# Designing a minibinder for a TIC 32-like dehydrogenase

How can a small protein cover greasy side chains while satisfying the polar groups among them? This site poses that problem with helices, strands and loops that mix hydrophobic residues, backbone amides and scattered charges. The target is the rosid short-chain dehydrogenase TIC 32, chloroplastic-like, possibly just one domain of it.

Target sequence: EVTQGIDGTGFTAIVTGASSGIGAETTRVLALRGVHVIMAVRNVDAGRSVKEAILKELPSAKIDVMELDLSSMASVRKFVLDYQSSALPLNLLM

Starting 64-residue binder: SNDDEDEERIRRNMRLIASLIKGPEEVIIISMLSGGRFLVEIRDDNPRTFIMSEDELRRFLESL

Folding the sequences together gives this model.
Amino acid sequence: EVTQGIDGTGFTAIVTGASSGIGAETTRVLALRGVHVIMAVRNVDAGRSVKEAILKELPSAKIDVMELDLSSMASVRKFVLDYQSSALPLNLLM
Amino acid sequence: SNDDEDEERIRRNMRLIASLIKGPEEVIIISMLSGGRFLVEIRDDNPRTFIMSEDELRRFLESL
């Protein structure tokens, strides 16, 4: 059963630890709801593998993978700068 | 240090991320805590922070 048309528009979700089992499931559910998900992970390759698995099931999902280490202030600052300057969720451009 | 101290650190870092993101967008930051709970920070006109169970998180996601 597919429940399409759920209104998650206007939201971007940043999910930390998103390459884990629970984080990956949260990413999938948010993406199914139309939310643009930023997977904020320490291991970008692992995050991309999860993203590709989700896209296989949900081809229209809006998912980006970004590096984040919550124990590193330098990583947090870089994450914010990258978030602000890159191909960000559409709601950030409005 | 204990789970409460780790939770406070995660909460502080999530708030720092939210405060460094400038602009009018609505952002949800979700991070897993120990014990299968989730720290959820919503940045909109009235910034709020919640600790949710998995069931509460699922209900929140369904409300979007």
């Amino acid at each position: 059963e597919v429940t399409q048309g759920i209104d998650g528009t206007g939201f971007t979700a940043i999910v930390t630890g998103a390459s884990s089992g629970i984080g990956a499931e949260t990413t999938r559910v948010l993406a199914l709801r139309g939310v643009h998900v930023i997977m904020a992970v320490r291991n970008v390759d692992a995050g991309r593998s999860v993203k590709e698995a989700i896209l296989k099931e949900l081809p229209s999902a809006k998912i980006d993978v970004m590096e984040l280490d919550l124990s590193s202030m330098a990583s947090v600052r870089k994450f914010v700068l990258d978030y602000q300057s890159s191909a960000l969720p559409l709601n950030l451009l409005m | 240090s204990n789970d409460d101290e780790d939770e406070e650190r995660i909460r502080r870092n999530m708030r720092l991320i939210a405060s460094l993101i400038k602009g009018p967008e609505e952002v949800i930051i979700i991070s897993m805590l120990s014990g299968g709970r989730f720290l959820v920070e919503i940045r909109d006109d009235n910034p709020r922070t919640f600790i949710m169970s998995e069931d509460e998180l699922r209900r929140f996601l369904e409300s979007l």

All structures and binding effects here are predicted by computation, not measured in a laboratory. Substitutions are always in the binder and are made on the running best, initially the starting design.

## Trial 1

Problem: What does I30E do in the binder's first strand?

Solution: It is predicted to diminish binding. I30 makes backbone hydrogen bonds with target I14 and T16, whereas the variant cannot be placed reliably. Isoleucine's branched shape may support that strand pairing.

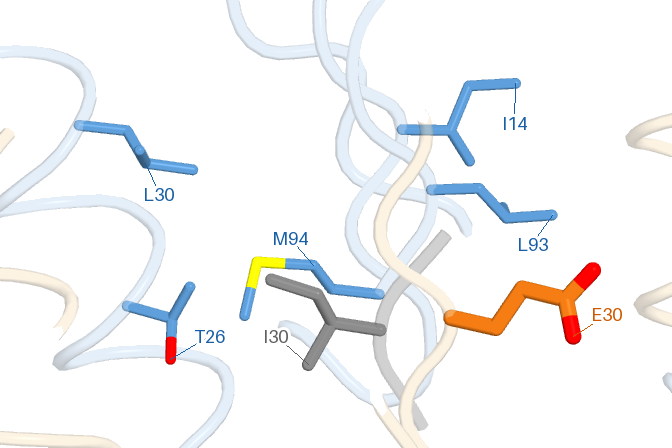
I30E near target I14, L93 and M94, with the old side chain gray, the new one orange and target residues blue. These views use one predicted model apiece and draw its polar contacts as dashes; a bond that most other predictions lack is treated as absent in the text.

## Trial 2

Problem: How do E25P, I29V, F38L and L61N fare together?

Solution: Predicted binding is weaker. Binder I29, F38 and L61 originally rest against target I14, I22 and L30, respectively, while loop residue E25 grazes target Y83. The variant has no dependable pose. Lost hydrophobic bulk is a plausible cause, but no substitution is isolated.

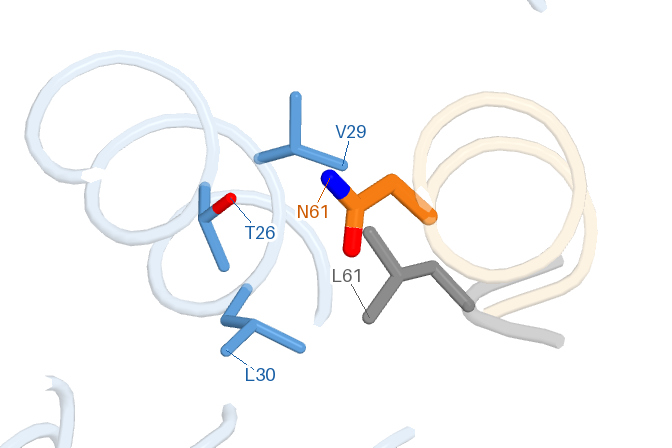
L61N beside target T26, V29 and L30.

## Trial 3

Problem: What follows from E25R in a loop and S31A in the first strand?

Solution: Predicted binding is about the same. R25 gives up a faint contact with target Y83, and A31 loses serine's hydrogen bond to target T16, suggesting that neither is essential.

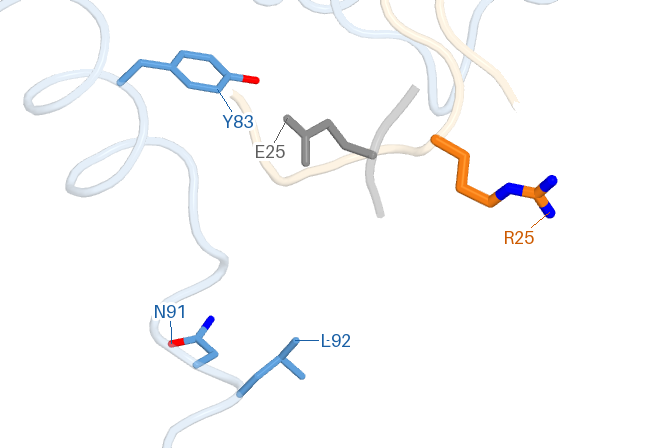
E25R with target Y83, N91 and L92.

## Trial 4

Problem: Does L16Y, in the first helix, make a difference?

Solution: The modelled interaction holds level. Tyrosine keeps leucine's contact with target M73 and reaches V76, while binder I17 gains target V80. The extra contact brings no evident benefit.

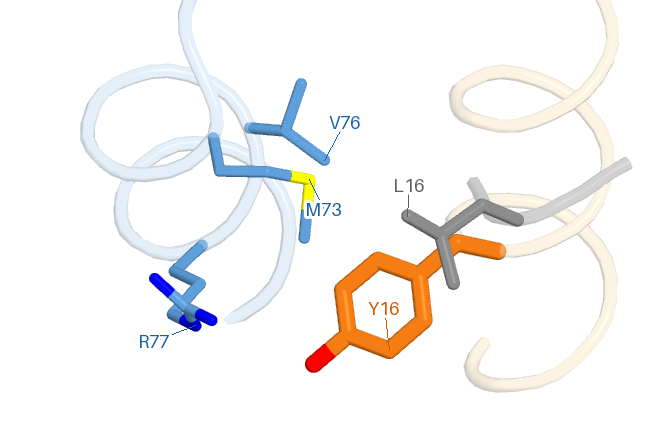
L16Y near target M73, V76 and R77.

## Trial 5

Problem: What happens with L20F and E62N, one in each helix?

Solution: The pair underperforms in silico. L20 lies against target V80, with a backbone hydrogen bond to Q84, and binder E62 brushes target R33. The variant's placement is uncertain. The ring may fit poorly, though either substitution could be responsible.

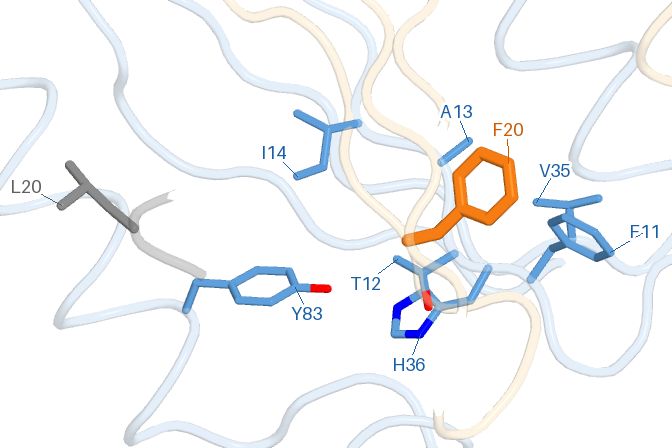
L20F, with the variant laid onto the earlier pose, near target F11, I14 and Y83.

## Trial 6

Problem: How does R58K, in the second helix, compare?

Solution: Predicted binding barely moves. Lysine keeps the positive charge but loses a marginal contact with target E25. The binder's own E25 gains hydrogen bonds to target T12 and Y83. The starting design remains the running best.

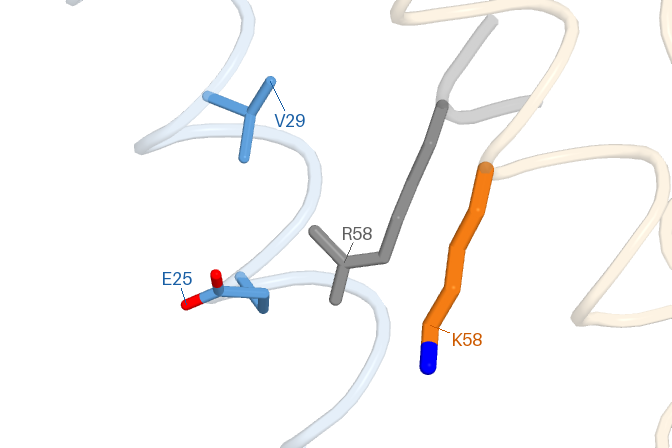
R58K with target E25 and V29.

## Trial 7

Problem: What do N13R and I21L do in the first helix?

Solution: They are predicted to boost binding and are carried forward. R13 retains asparagine's hydrogen bond to the target L70 backbone and adds packing against L70 and M73. Where I21 meets target Y83, L21 also reaches V80, Q84 and L90.

The pose shifts: binder M14 and I17 gain target L93, while binder E26 loses its backbone pairing with target T12. Arginine's length and leucine's different branching may suit this arrangement, but their effects cannot be separated.

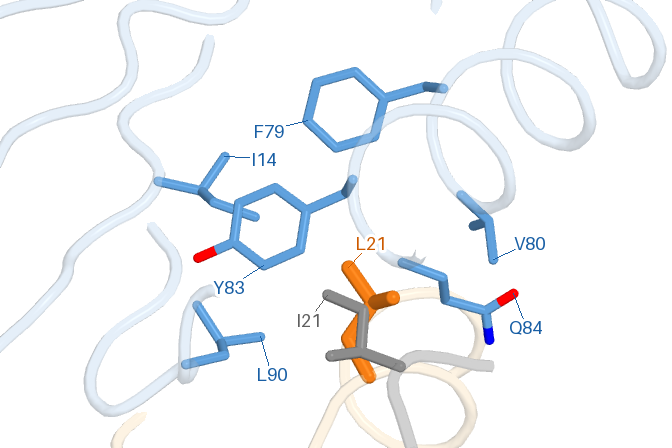
I21L among target V80, Y83, Q84 and L90.

## Trial 8

Problem: What is the effect of V27L in the first strand?

Solution: The modelled interaction gets stronger, giving a new running best. In the shifted pose, V27 touches target L90 and N91. Leucine adds L92, probably because its extra carbon extends its hydrophobic reach. Binder M14 also gains target T16 and L70.

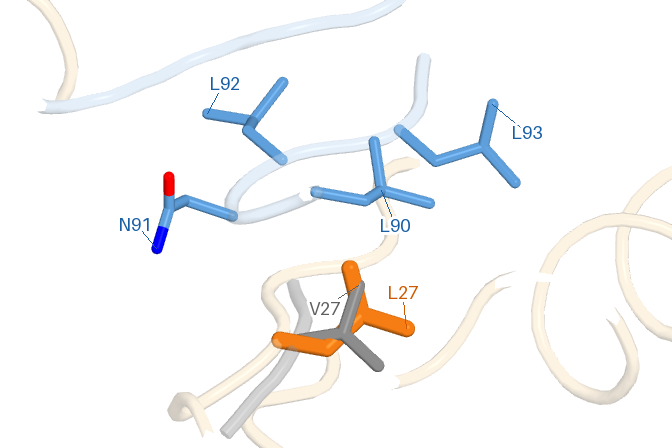
V27L alongside target L90, N91, L92 and L93.

## Trial 9

Problem: How do E26P and L64I in loops combine with I29F and M32R in the first strand?

Solution: The combination outperforms the running best in silico, and all four are kept. F29 settles against target L93, which I29 only grazes. I64 turns leucine's glancing contacts into packing with target I6 and F11, plus a backbone hydrogen bond to R33.

P26 stays peripheral, R32 largely withdraws from target I22, and binder F50 and F60 gain target V2. Better hydrophobic coverage may explain the result, with no single substitution earning the credit.

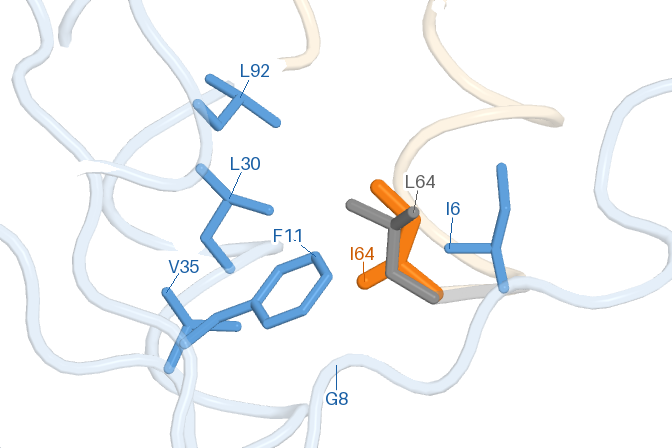
L64I near target I6, F11, L30 and V35.

## Trial 10

Problem: What comes of R58L and E62R in the second helix?

Solution: Predicted binding is essentially unchanged, so neither is kept. L58 trades arginine's salt bridge with target E25 for packing against I22 and E25, perhaps an even exchange. R62 preserves contact with target V29 and the backbone hydrogen bond to R33, which needs no particular charge.

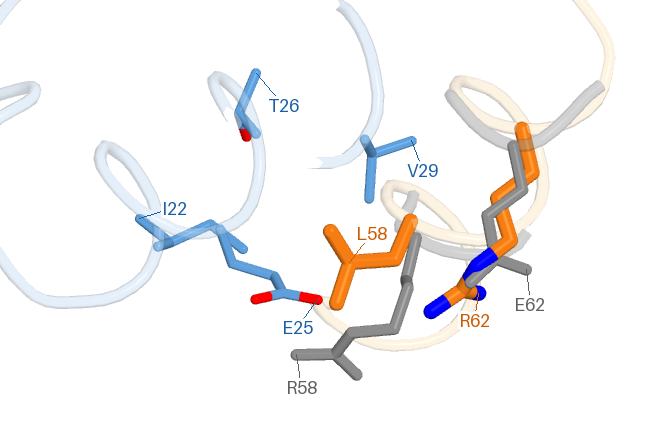
E62R and R58L with target I22, E25, T26 and V29.

## Trial 11

Problem: Does moving a methyl branch with L61I matter in the second helix?

Solution: Predicted binding is far weaker. L61 touches target T26, and isoleucine adds V29 and L30. Elsewhere, binder I17, E25 and L27 lose contacts with target L93, L90 and N91, respectively. The local contacts do not explain the drop, though the distant losses may contribute.

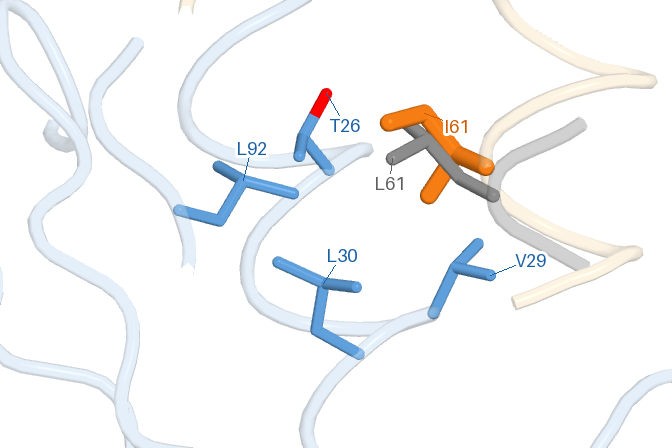
L61I beside target T26, V29, L30 and L92.

## Trial 12

Problem: What do R13L, F38I, R48M and E62L do together?

Solution: The modelled interaction gets weaker. In the first helix, L13 cannot make arginine's hydrogen bonds to the target backbone at L70 and S71. In the second strand, I38 barely reaches target I22, whereas F38 covers I22 and M94. These losses seem the likeliest causes, since position 48 has little contact to lose and L62 keeps the existing ones.

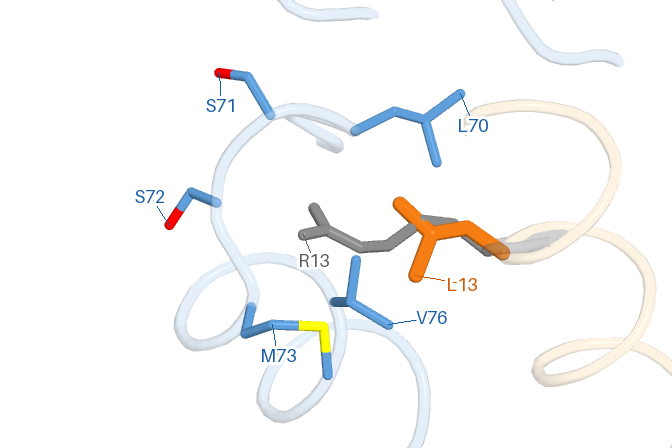
R13L near target L70, S71 and M73.

## Trial 13

Problem: How does the loop substitution K22S fare?

Solution: It roughly ties in silico and is not kept. Neither lysine nor serine steadily touches the target, which probably explains the tolerance despite some contact changes elsewhere.

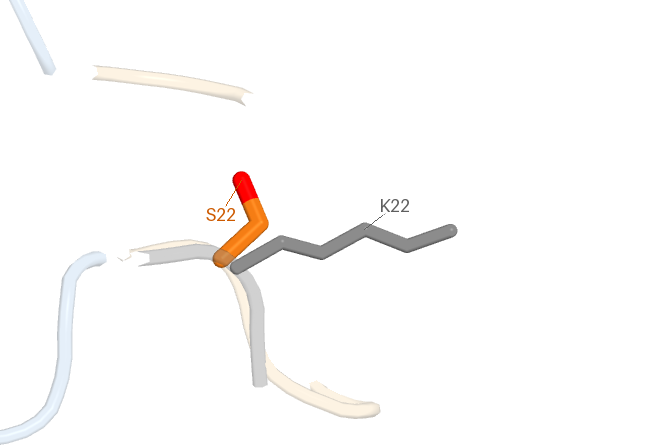
K22S, with no target residue close enough to draw.

## Trial 14

Problem: What happens when S19E, in the first helix, accompanies L61I?

Solution: Predicted binding is comparable to that of the running best, which stays. Position 19 makes no stable target contact before or after, and I61 again meets target T26, V29 and L30. The contacts leave unclear why the pair escapes the large penalty of L61I alone.

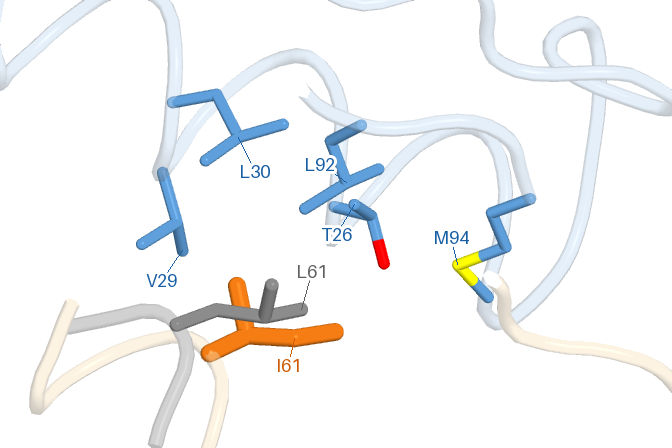
L61I with target T26, V29, L30, L92 and M94.

## Trial 15

Problem: What does I30L do in the first strand?

Solution: It is predicted to diminish binding sharply. I30 now nestles against target L92 and M94 and pairs with the L93 backbone, while the variant finds no reliable placement. Glutamate and leucine both lack isoleucine's strand-favoring branch next to the backbone, so shape may matter beyond hydrophobicity.

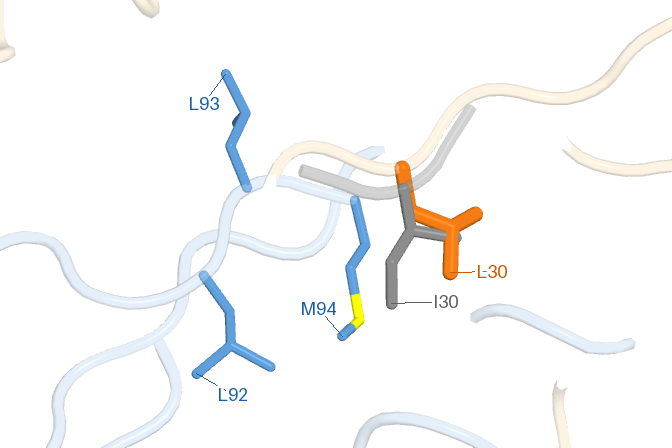
I30L alongside target L92, L93 and M94.

## Trial 16

Problem: What is the combined effect of M14H, L21F, L27I and I42T?

Solution: The variant greatly underperforms in silico, and its pose shifts. In the first helix, H14 loses methionine's contacts with target L70, L93 and M94, while F21 keeps target Y83 but exchanges leucine's other partners for I14. I27 leaves the target's L90–L92 stretch, and T42 loses only faint contacts. Binder I28 no longer pairs with target N91. Altered polarity and shape probably disrupt the packing, but the blame cannot be divided.

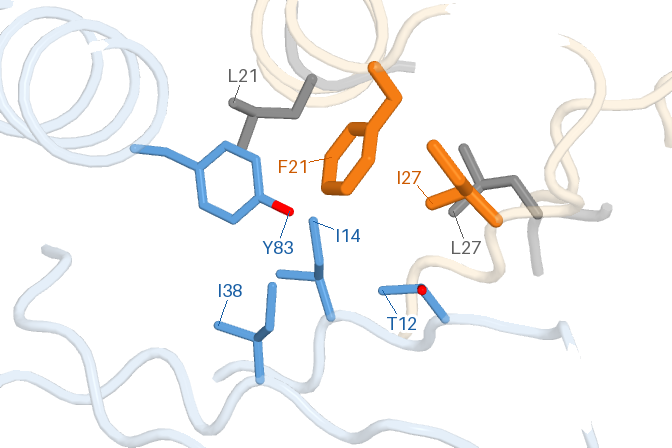
L21F and L27I, with the old binder laid onto the new pose, near target T12, I14 and Y83.

## What the target wants

The overall best comes from trial 9 and carries N13R, I21L, E26P, V27L, I29F, M32R and L64I. Its interface is confidently modelled, and its predicted binding is far stronger than the starting design's.

Final sequence: SNDDEDEERIRRRMRLIASLLKGPEPLIFISRLSGGRFLVEIRDDNPRTFIMSEDELRRFLESI

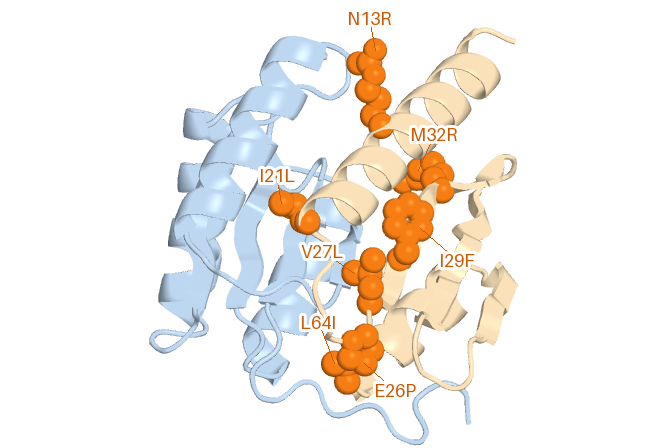
The final complex, with the target pale blue, the binder pale orange and side chains that differ from the start as orange spheres.

The predictions favor a hydrophobic binder strand that pairs with target N91 and L93 through the backbones of I28 and I30. The clearest individual preferences are leucine over valine at binder position 27 and isoleucine at 30.

Evidence from grouped substitutions favors a long hydrogen-bond donor at binder position 13, a flexible hydrophobic residue at 14, and leucines at 20 and 21 against the target helix around V80. It also supports aromatic rings at 29 and 38, and isoleucine at 64 beside target I6 and F11.

Binder positions 16, 22, 58 and 62 appear more tolerant. The predictions argue against replacing I30, introducing L61I alone, or making the main hydrophobic contacts smaller or more polar.